Changing a minibinder against a gammaproteobacterial acyltransferase

The target is an acyltransferase from Gammaproteobacteria: MNNKLIIGDECDLQNTSIFMDNNDGRITIGDKTSIGRSMLVSFEEYPVSIGRECMISYDVEIRNTDSHAIYSSKTHERVNLGRPVVISDRVWMGCGSMVLKGSKVGMNSIIGAKSIVSGKIPDSCVAVGNPAKPIKNDVCWEKELF

The starting binder is: MKFKIKKYPGSLIIKVGDKEFEIIFPDDYDLDFVEEITATDKAITIKFKSKNKKSEIIIFFGLN

Predicted starting complex, target first:
């Protein structure tokens, strides 16, 4: 049983909490990504991928799982399996935002503070809300304030 | 609980009980930037040297 955490070059990981309690978990963090005090949850065998040059702010939660099983009361089959999560390159996750299992955030996009992503977010947009929806398109961002 | 740490070029392997964690860095990463590794039966803490601030990650795995 082997859990893999892959950390790119020049990352800045400040008090990042990683929850991995599965047999062959995989978390990838691309080069030059910064993560503030935030939480990555990777249970089950589904990957969590964070791209290059992302800015993951504070109190962000990224999860591939519901952490607990839900079963049909009739068939006793599990109905809430984990699903992979993909954060593409140059994504800015605003403070207190969340990414749920099976989500993909497109490159260059910004997720507004306190927003919840539960699906696919296009590239180069600002998305907000629960569920997060694009409210601006064709944007870019920079770490430096000038 | 006892744990073992092995350093390889570009990686760390940490064994805690019957669980194994491989932390993989770029091939040219200088593992001297890893300041400290501690482990319990529920968590692994990795502290990194920082130019201005201490940085760390905590891997939680013993949730039962």

The structures and binding effects described here may be plausible, but all are computed and none is measured.

Carrying K19D/E22G/I24Q/L63Y, the first candidate is predicted to bind worse than the starting design. It has no reliable pose, so only the old contacts can guide us. Binder K19 forms a salt bridge with target D21, which aspartate would turn into repulsion. Binder E22 and I24 pair backbone to backbone with the target strand from N3 to I7, and glycine could loosen that pairing. The starting sequence remains the working design.

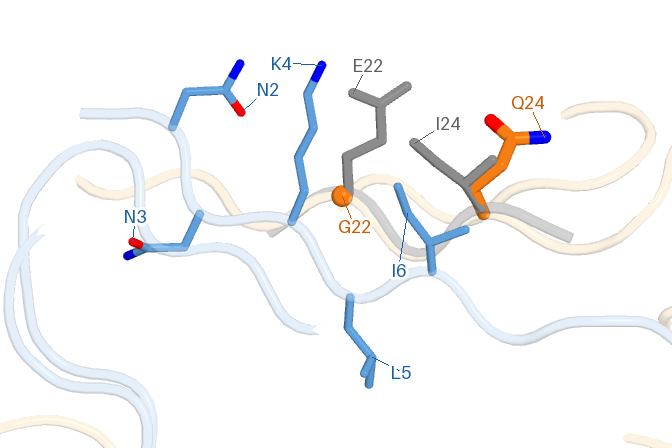
Binder changes I24Q and E22G beside target N2 to I6, with old side chains gray, new ones orange and target residues blue. Here and below, any dashes link polar atoms that lie close in one sampled model; the discussion ignores those that don't recur across predictions.

The K19R/I23Y/I24M/I58L candidate's affinity probably sinks below the working design's, again without a trustworthy pose. In the working design, binder I23 rests on target L5 and I24 on I6, while binder I58 pairs with a second target strand at T16 and I18. Removing three β-branched residues may weaken the binder's pairing strands, though no single change can be blamed.

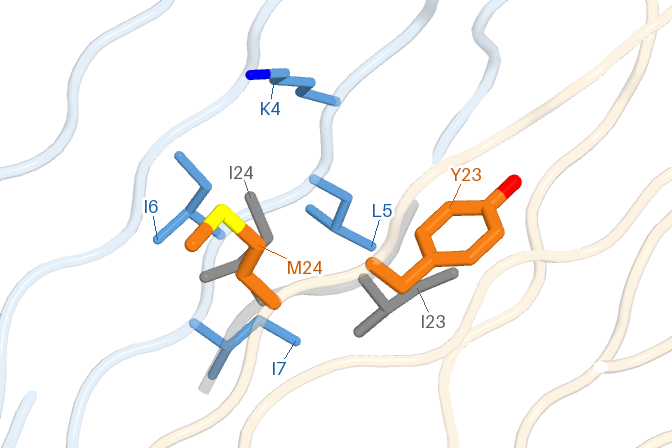
Binder changes I24M and I23Y beside target K4, L5, I6 and I7.

The effect of E56T is a large improvement in predicted binding. Threonine keeps the glutamate's backbone hydrogen bonds to target N15 and T16, still packs against N15, and adds a backbone bond to L13. Farther off, binder E20 gains bonds to target M1 and N3, and binder F21 reaches target M20. Threonine favors an extended backbone, so it plausibly seats this strand better. The change enters the working design.

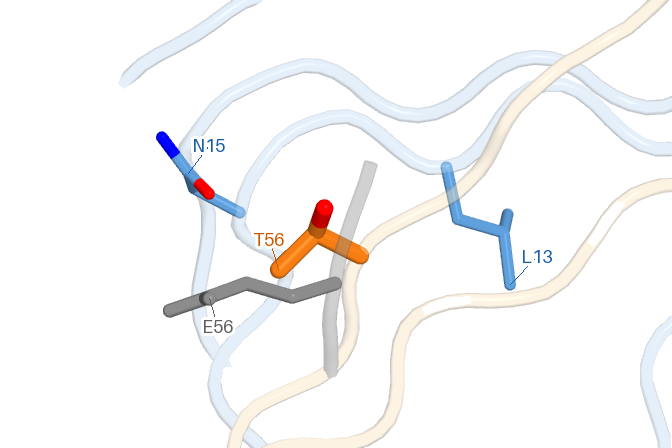
Binder change E56T beside target L13 and N15.

Within the binder, S55Y/I58Q/F60R/G62H sharply decreases predicted affinity, and no dependable pose emerges. All four positions lie on the strand that runs along target C11 to M20. Tyrosine would remove binder S55's hydrogen bonds to the backbone of target C11 and L13, and may be too bulky there, but the other changes could contribute as well.

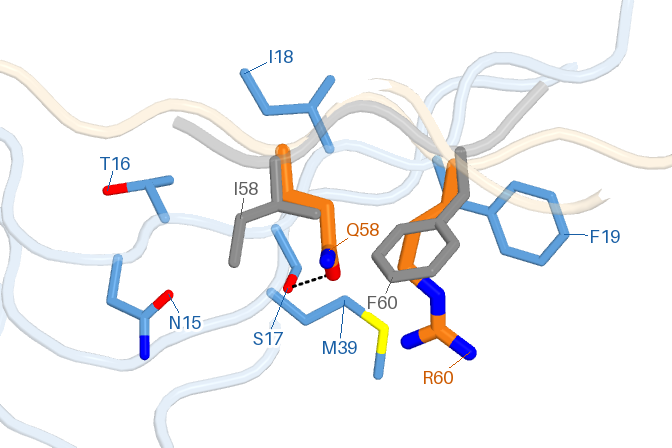
Binder changes F60R and I58Q with target N15 to F19 and M39.

With E22L/I24A/S50R/I58M, the binder is expected to bind worse than the working design. Backbone pairing survives at binder positions 22, 24 and 58. R50 makes a salt bridge with target D9, replacing the serine's hydrogen bonds to D9 and the E10 backbone, while binder P26 shifts from target G8 and D9 onto I6. The new charge pair seems not to compensate for the accompanying rearrangement.

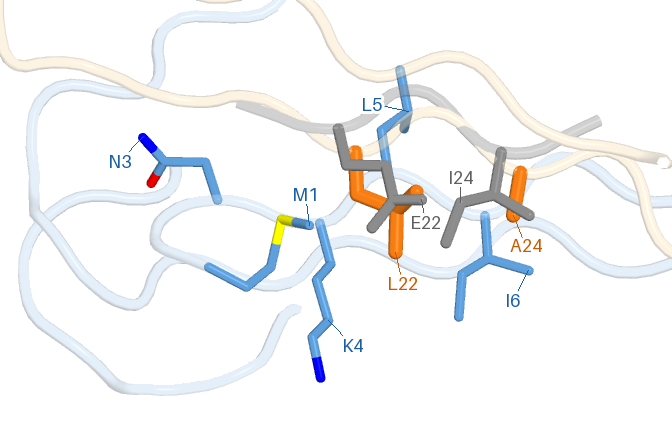
Binder changes I24A and E22L beside target M1 and N3 to I6.

The S55A candidate's affinity likely falls below that of the working design. Alanine still touches target L13 but cannot make the serine's hydrogen bonds to the backbone of C11 and L13. Since the substitution removes only a hydroxyl, I infer that this group helps fasten the binder where the target strand emerges from a loop.

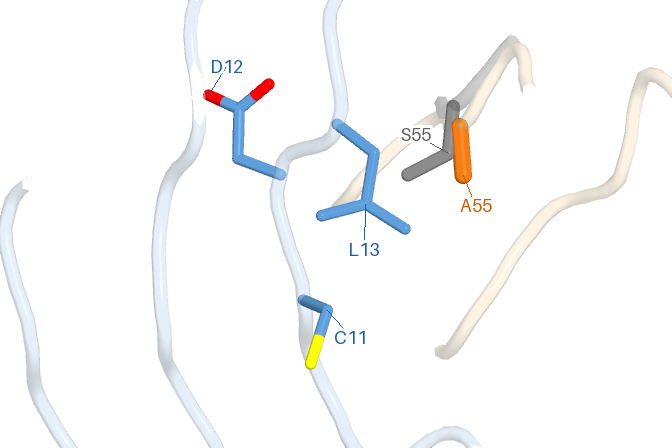
Binder change S55A beside target C11, D12 and L13.

For I59P, modelled engagement is greatly reduced, and the binder finds no convincing pose. Binder I59 only grazes target L5 and I18, so lost packing is an unlikely explanation. It sits between I58 and F60, which both pair with the target backbone, and proline, with its constrained ring and missing amide hydrogen, probably distorts that stretch.

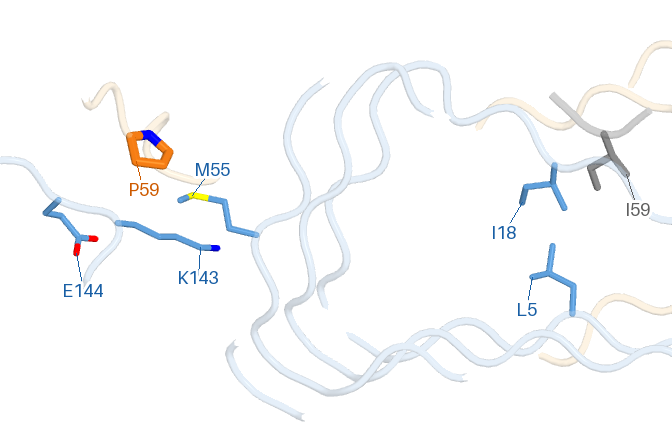
Binder change I59P, laid onto the earlier design's pose, with target L5, I18, M55, K143 and E144.

Introducing I24L/S50Q/K53Q/L63F lowers predicted affinity substantially. Binder L24 keeps the isoleucine's contacts, Q53 trades packing on target E10 for a hydrogen bond to Q14, and F63 gains packing on target F19, D21 and F43. But Q50 loses the serine's bonds to target D9 and E10, and binder F48 leaves target I7. Those losses may outweigh the added surface at the binder's tail.

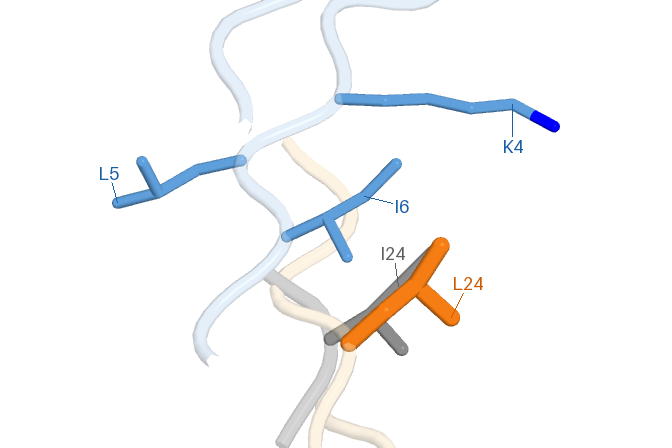
Binder change I24L beside target K4, L5 and I6.

Carrying K19M, the binder is predicted to bind far worse than the working design. The lysine's salt bridge to target D21 disappears, and methionine merely brushes M1, D21 and N22. Hydrogen bonds from binder E20 to target N3 and from binder S50 to target D9 also go. Lysine appears to suit this polar target loop, though the spread of losses suggests that more than one charge pair is involved.

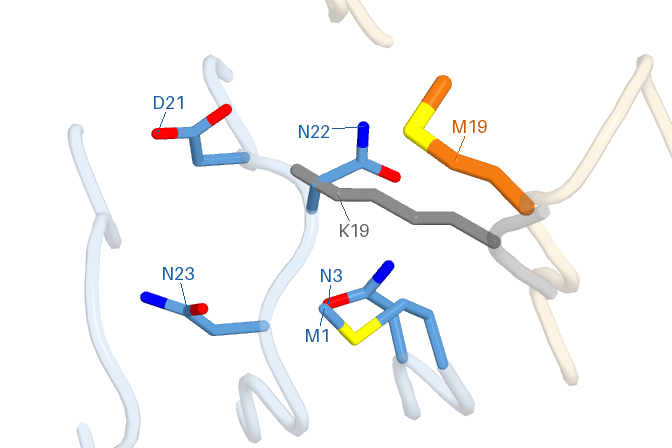
Binder change K19M with target M1, N3, D21, N22 and N23.

The K19T/E22M/S55D/I58F candidate's affinity probably drops far below the working design's, and its placement is too uncertain to read contacts. It replaces binder K19 and S55, each already costly to change alone. Aspartate at 55 would also face backbone carbonyls around target C11 and L13 with no hydrogen to donate.

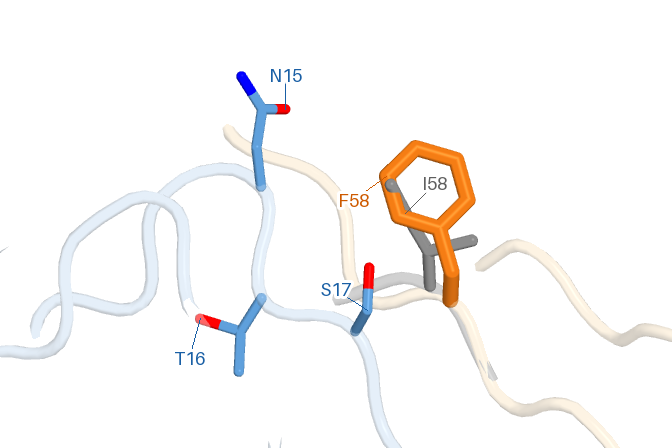
Binder change I58F beside target N15, T16 and S17.

The computed effect of E20L/F25Y/K54R/F61Y is a large loss of binding. Binder L20 keeps its backbone bonds and adds packing on target N2, but Y25 scarcely reaches target I7, where phenylalanine packed, and Y61 loses even a light touch on target M20. Binder F48 also leaves I7, while S50 and S55 lose bonds to target D9 and C11. Loosening around the I7 end of the site is a plausible cause.

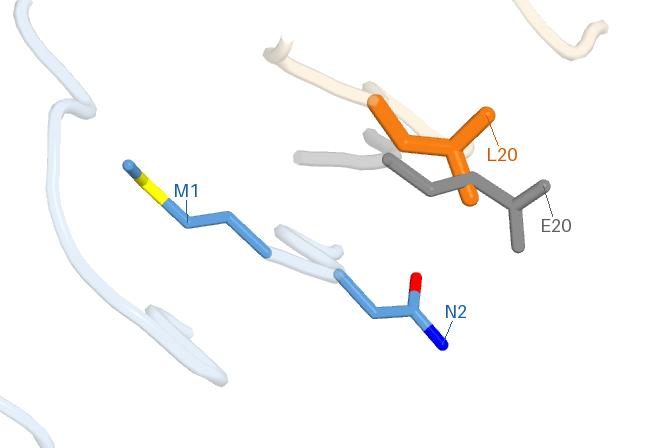
Binder change E20L beside target M1 and N2.

Together, F3Y/I57V/F60K/G62R leave predicted affinity about the same. Binder position 3 is off the interface, and V57 keeps target L13 but loses I18. K60 still lies against target S17 and F19, so an aromatic ring seems dispensable there. Binder positions 60 and 62 lose their backbone bonds to target M20, while R62 gains a salt bridge with D21, perhaps balancing the loss. None of these changes is kept.

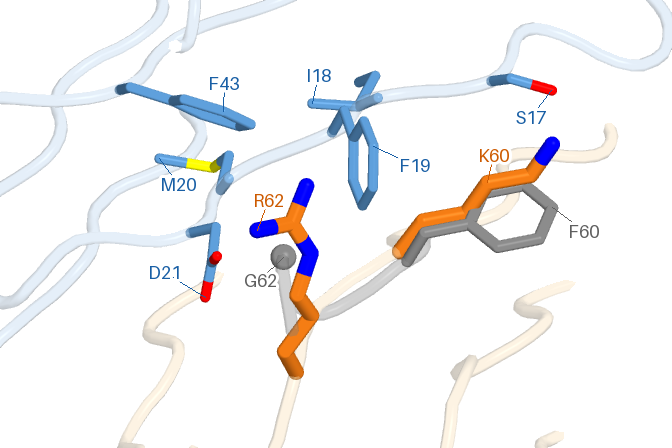
Binder changes F60K and G62R with target S17 to D21 and F43.

With P26G/F48M/K51A/F61Y, the binder is expected to bind much worse than the working design. Binder G26 exchanges the proline's packing on target G8 and D9 for a backbone bond to I7. M48 hardly touches target I7, A51 loses the lysine's salt bridge to D9, and Y61 remains marginal at M20. Binder D27 and D28 now make backbone hydrogen bonds to target D9, but these apparently do not replace the lost packing and charge pairing.

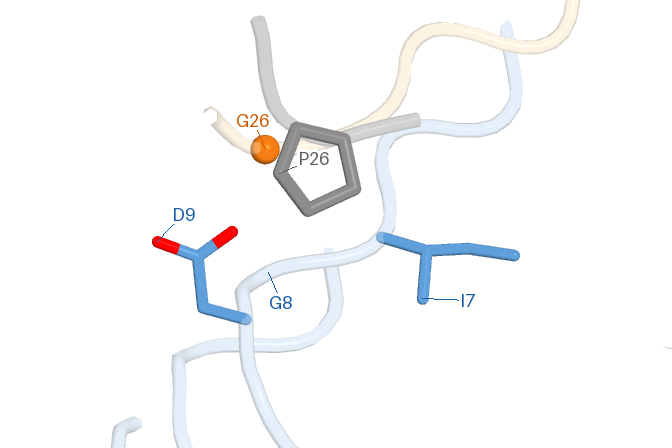
Binder change P26G beside target I7, G8 and D9.

The D18G/T38I/I59L/G62R candidate's affinity probably rises above the working design's. Binder G18 and I38 make no lasting target contact. L59 packs on target I18 and M20, where isoleucine had little reach, and binder F61 settles onto M20. R62 retains the glycine's backbone bond to target M20, lies against F43 and hydrogen-bonds to the S67 backbone. Binder K19 gives up its salt bridge to target D21 and packs on N22, so that bridge is not essential. Tighter packing around M20 is a reasonable explanation, although no change is isolated. All four join E56T in the working design.

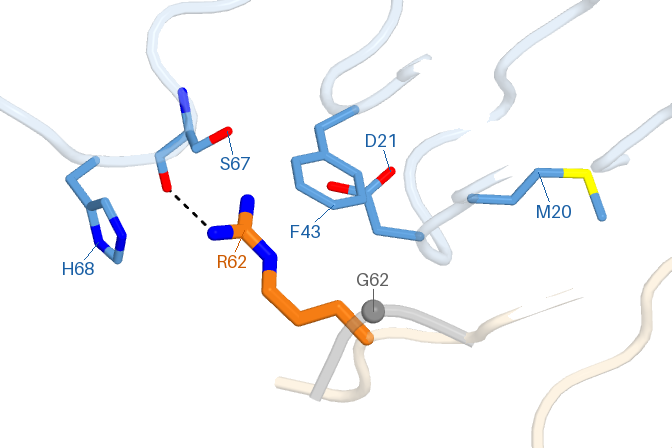
Binder change G62R with target M20, D21, F43, S67 and H68.

For F61N, predicted engagement is greatly reduced. Phenylalanine packs on target M20, whereas the small, polar asparagine only skims M20 and D21, and binder R62 loses its backbone bond to M20. The salt bridge between binder K19 and target D21 returns without rescuing the candidate. The ring probably both covers the methionine and steadies the end of the binder strand.

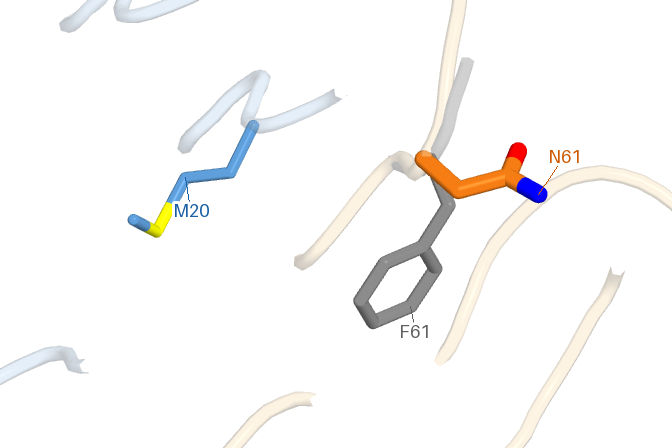
Binder change F61N beside target M20.

Within the binder, E22F/I24L/F48R/F60M strongly decreases modelled affinity. F22 packs on target N2 and K4 but gives up the glutamate's salt bridge to K4, while L24 preserves the old contacts. Binder R48 abandons target I7, and M60 keeps F19 but loses packing on S17 and the backbone bond to M20. I suspect the charged replacement beside hydrophobic I7, though the changes cannot be separated.

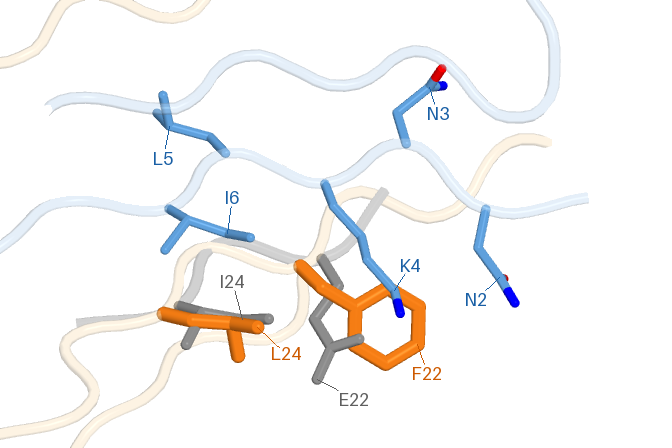
Binder changes E22F and I24L beside target N2 to I6.

Carrying E20P/P26E/I58V/L59I, the binder is predicted to bind far worse than the working design. Proline at 20 loses the backbone hydrogen bond to target N3, and E26 shifts from target G8 and D9 to I6 and I7. Binder V58 pairs as before, but I59 gives up the leucine's packing on target I18 and M20, and binder F60 loses its bond to M20. Both pairing strands appear to fray at the same end of the site.

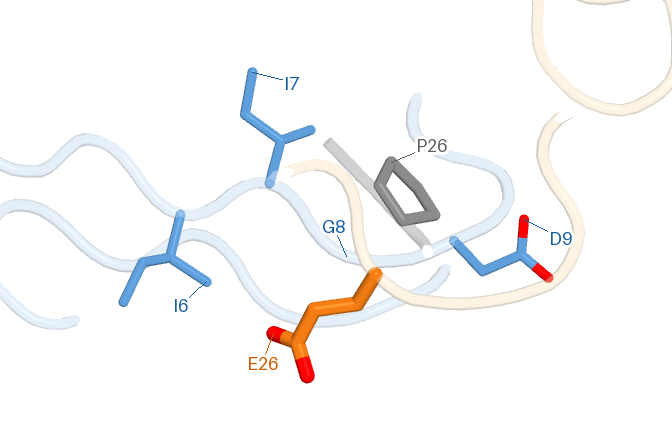
Binder change P26E beside target I6, I7, G8 and D9.

The I57V candidate's affinity probably stays level with the working design's. Valine, likewise hydrophobic and β-branched, packs on target L13 and I18 as isoleucine does, so the extra carbon seems to matter little. The working design keeps I57.

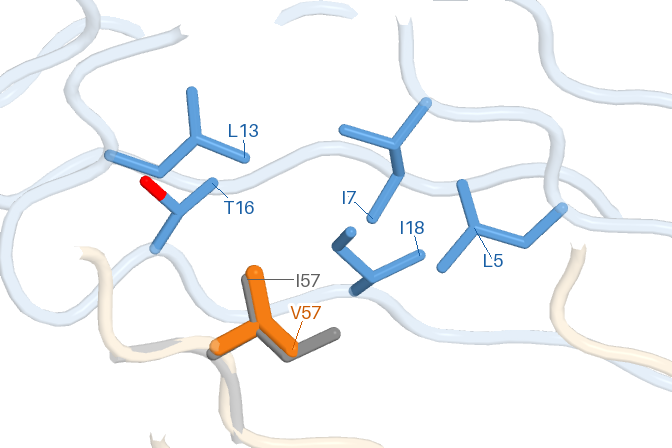
Binder change I57V with target L5, I7, L13, T16 and I18.

The best design overall carries D18G/T38I/E56T/I59L/G62R. It has a confidently modelled interface and is predicted to bind far better than the start: MKFKIKKYPGSLIIKVGGKEFEIIFPDDYDLDFVEEIIATDKAITIKFKSKNKKSTIILFFRLN

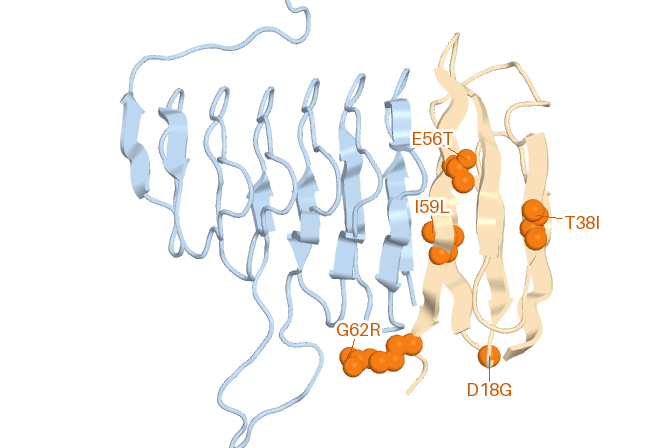
The whole final complex, with the target pale blue, the binder pale orange and side chains that differ from the start as orange spheres.

For this target, the predictions favor a binder that pairs backbone to backbone with two strands, using positions 20 to 24 along target N3 to I7 and positions 56 to 62 along target L13 to M20. The clearest support, from single changes, is for threonine at 56, serine's hydroxyl at 55, phenylalanine at 61 against target M20, and lysine at 19 by target D21 and N22. Either isoleucine or valine serves at 57.

Combined changes suggest, less firmly, leucine at 59 against target I18 and M20, arginine at 62 toward F43 and S67, and phenylalanines at 25 and 48 over I7. They also favor keeping binder P26, S50 and K51 at the target's G8 to E10 loop, and binder E22 opposite target K4. The things to avoid are proline within the pairing strands, a small polar residue at 61, and trading established contacts for an extra salt bridge, which by itself is a poor guide to predicted affinity here.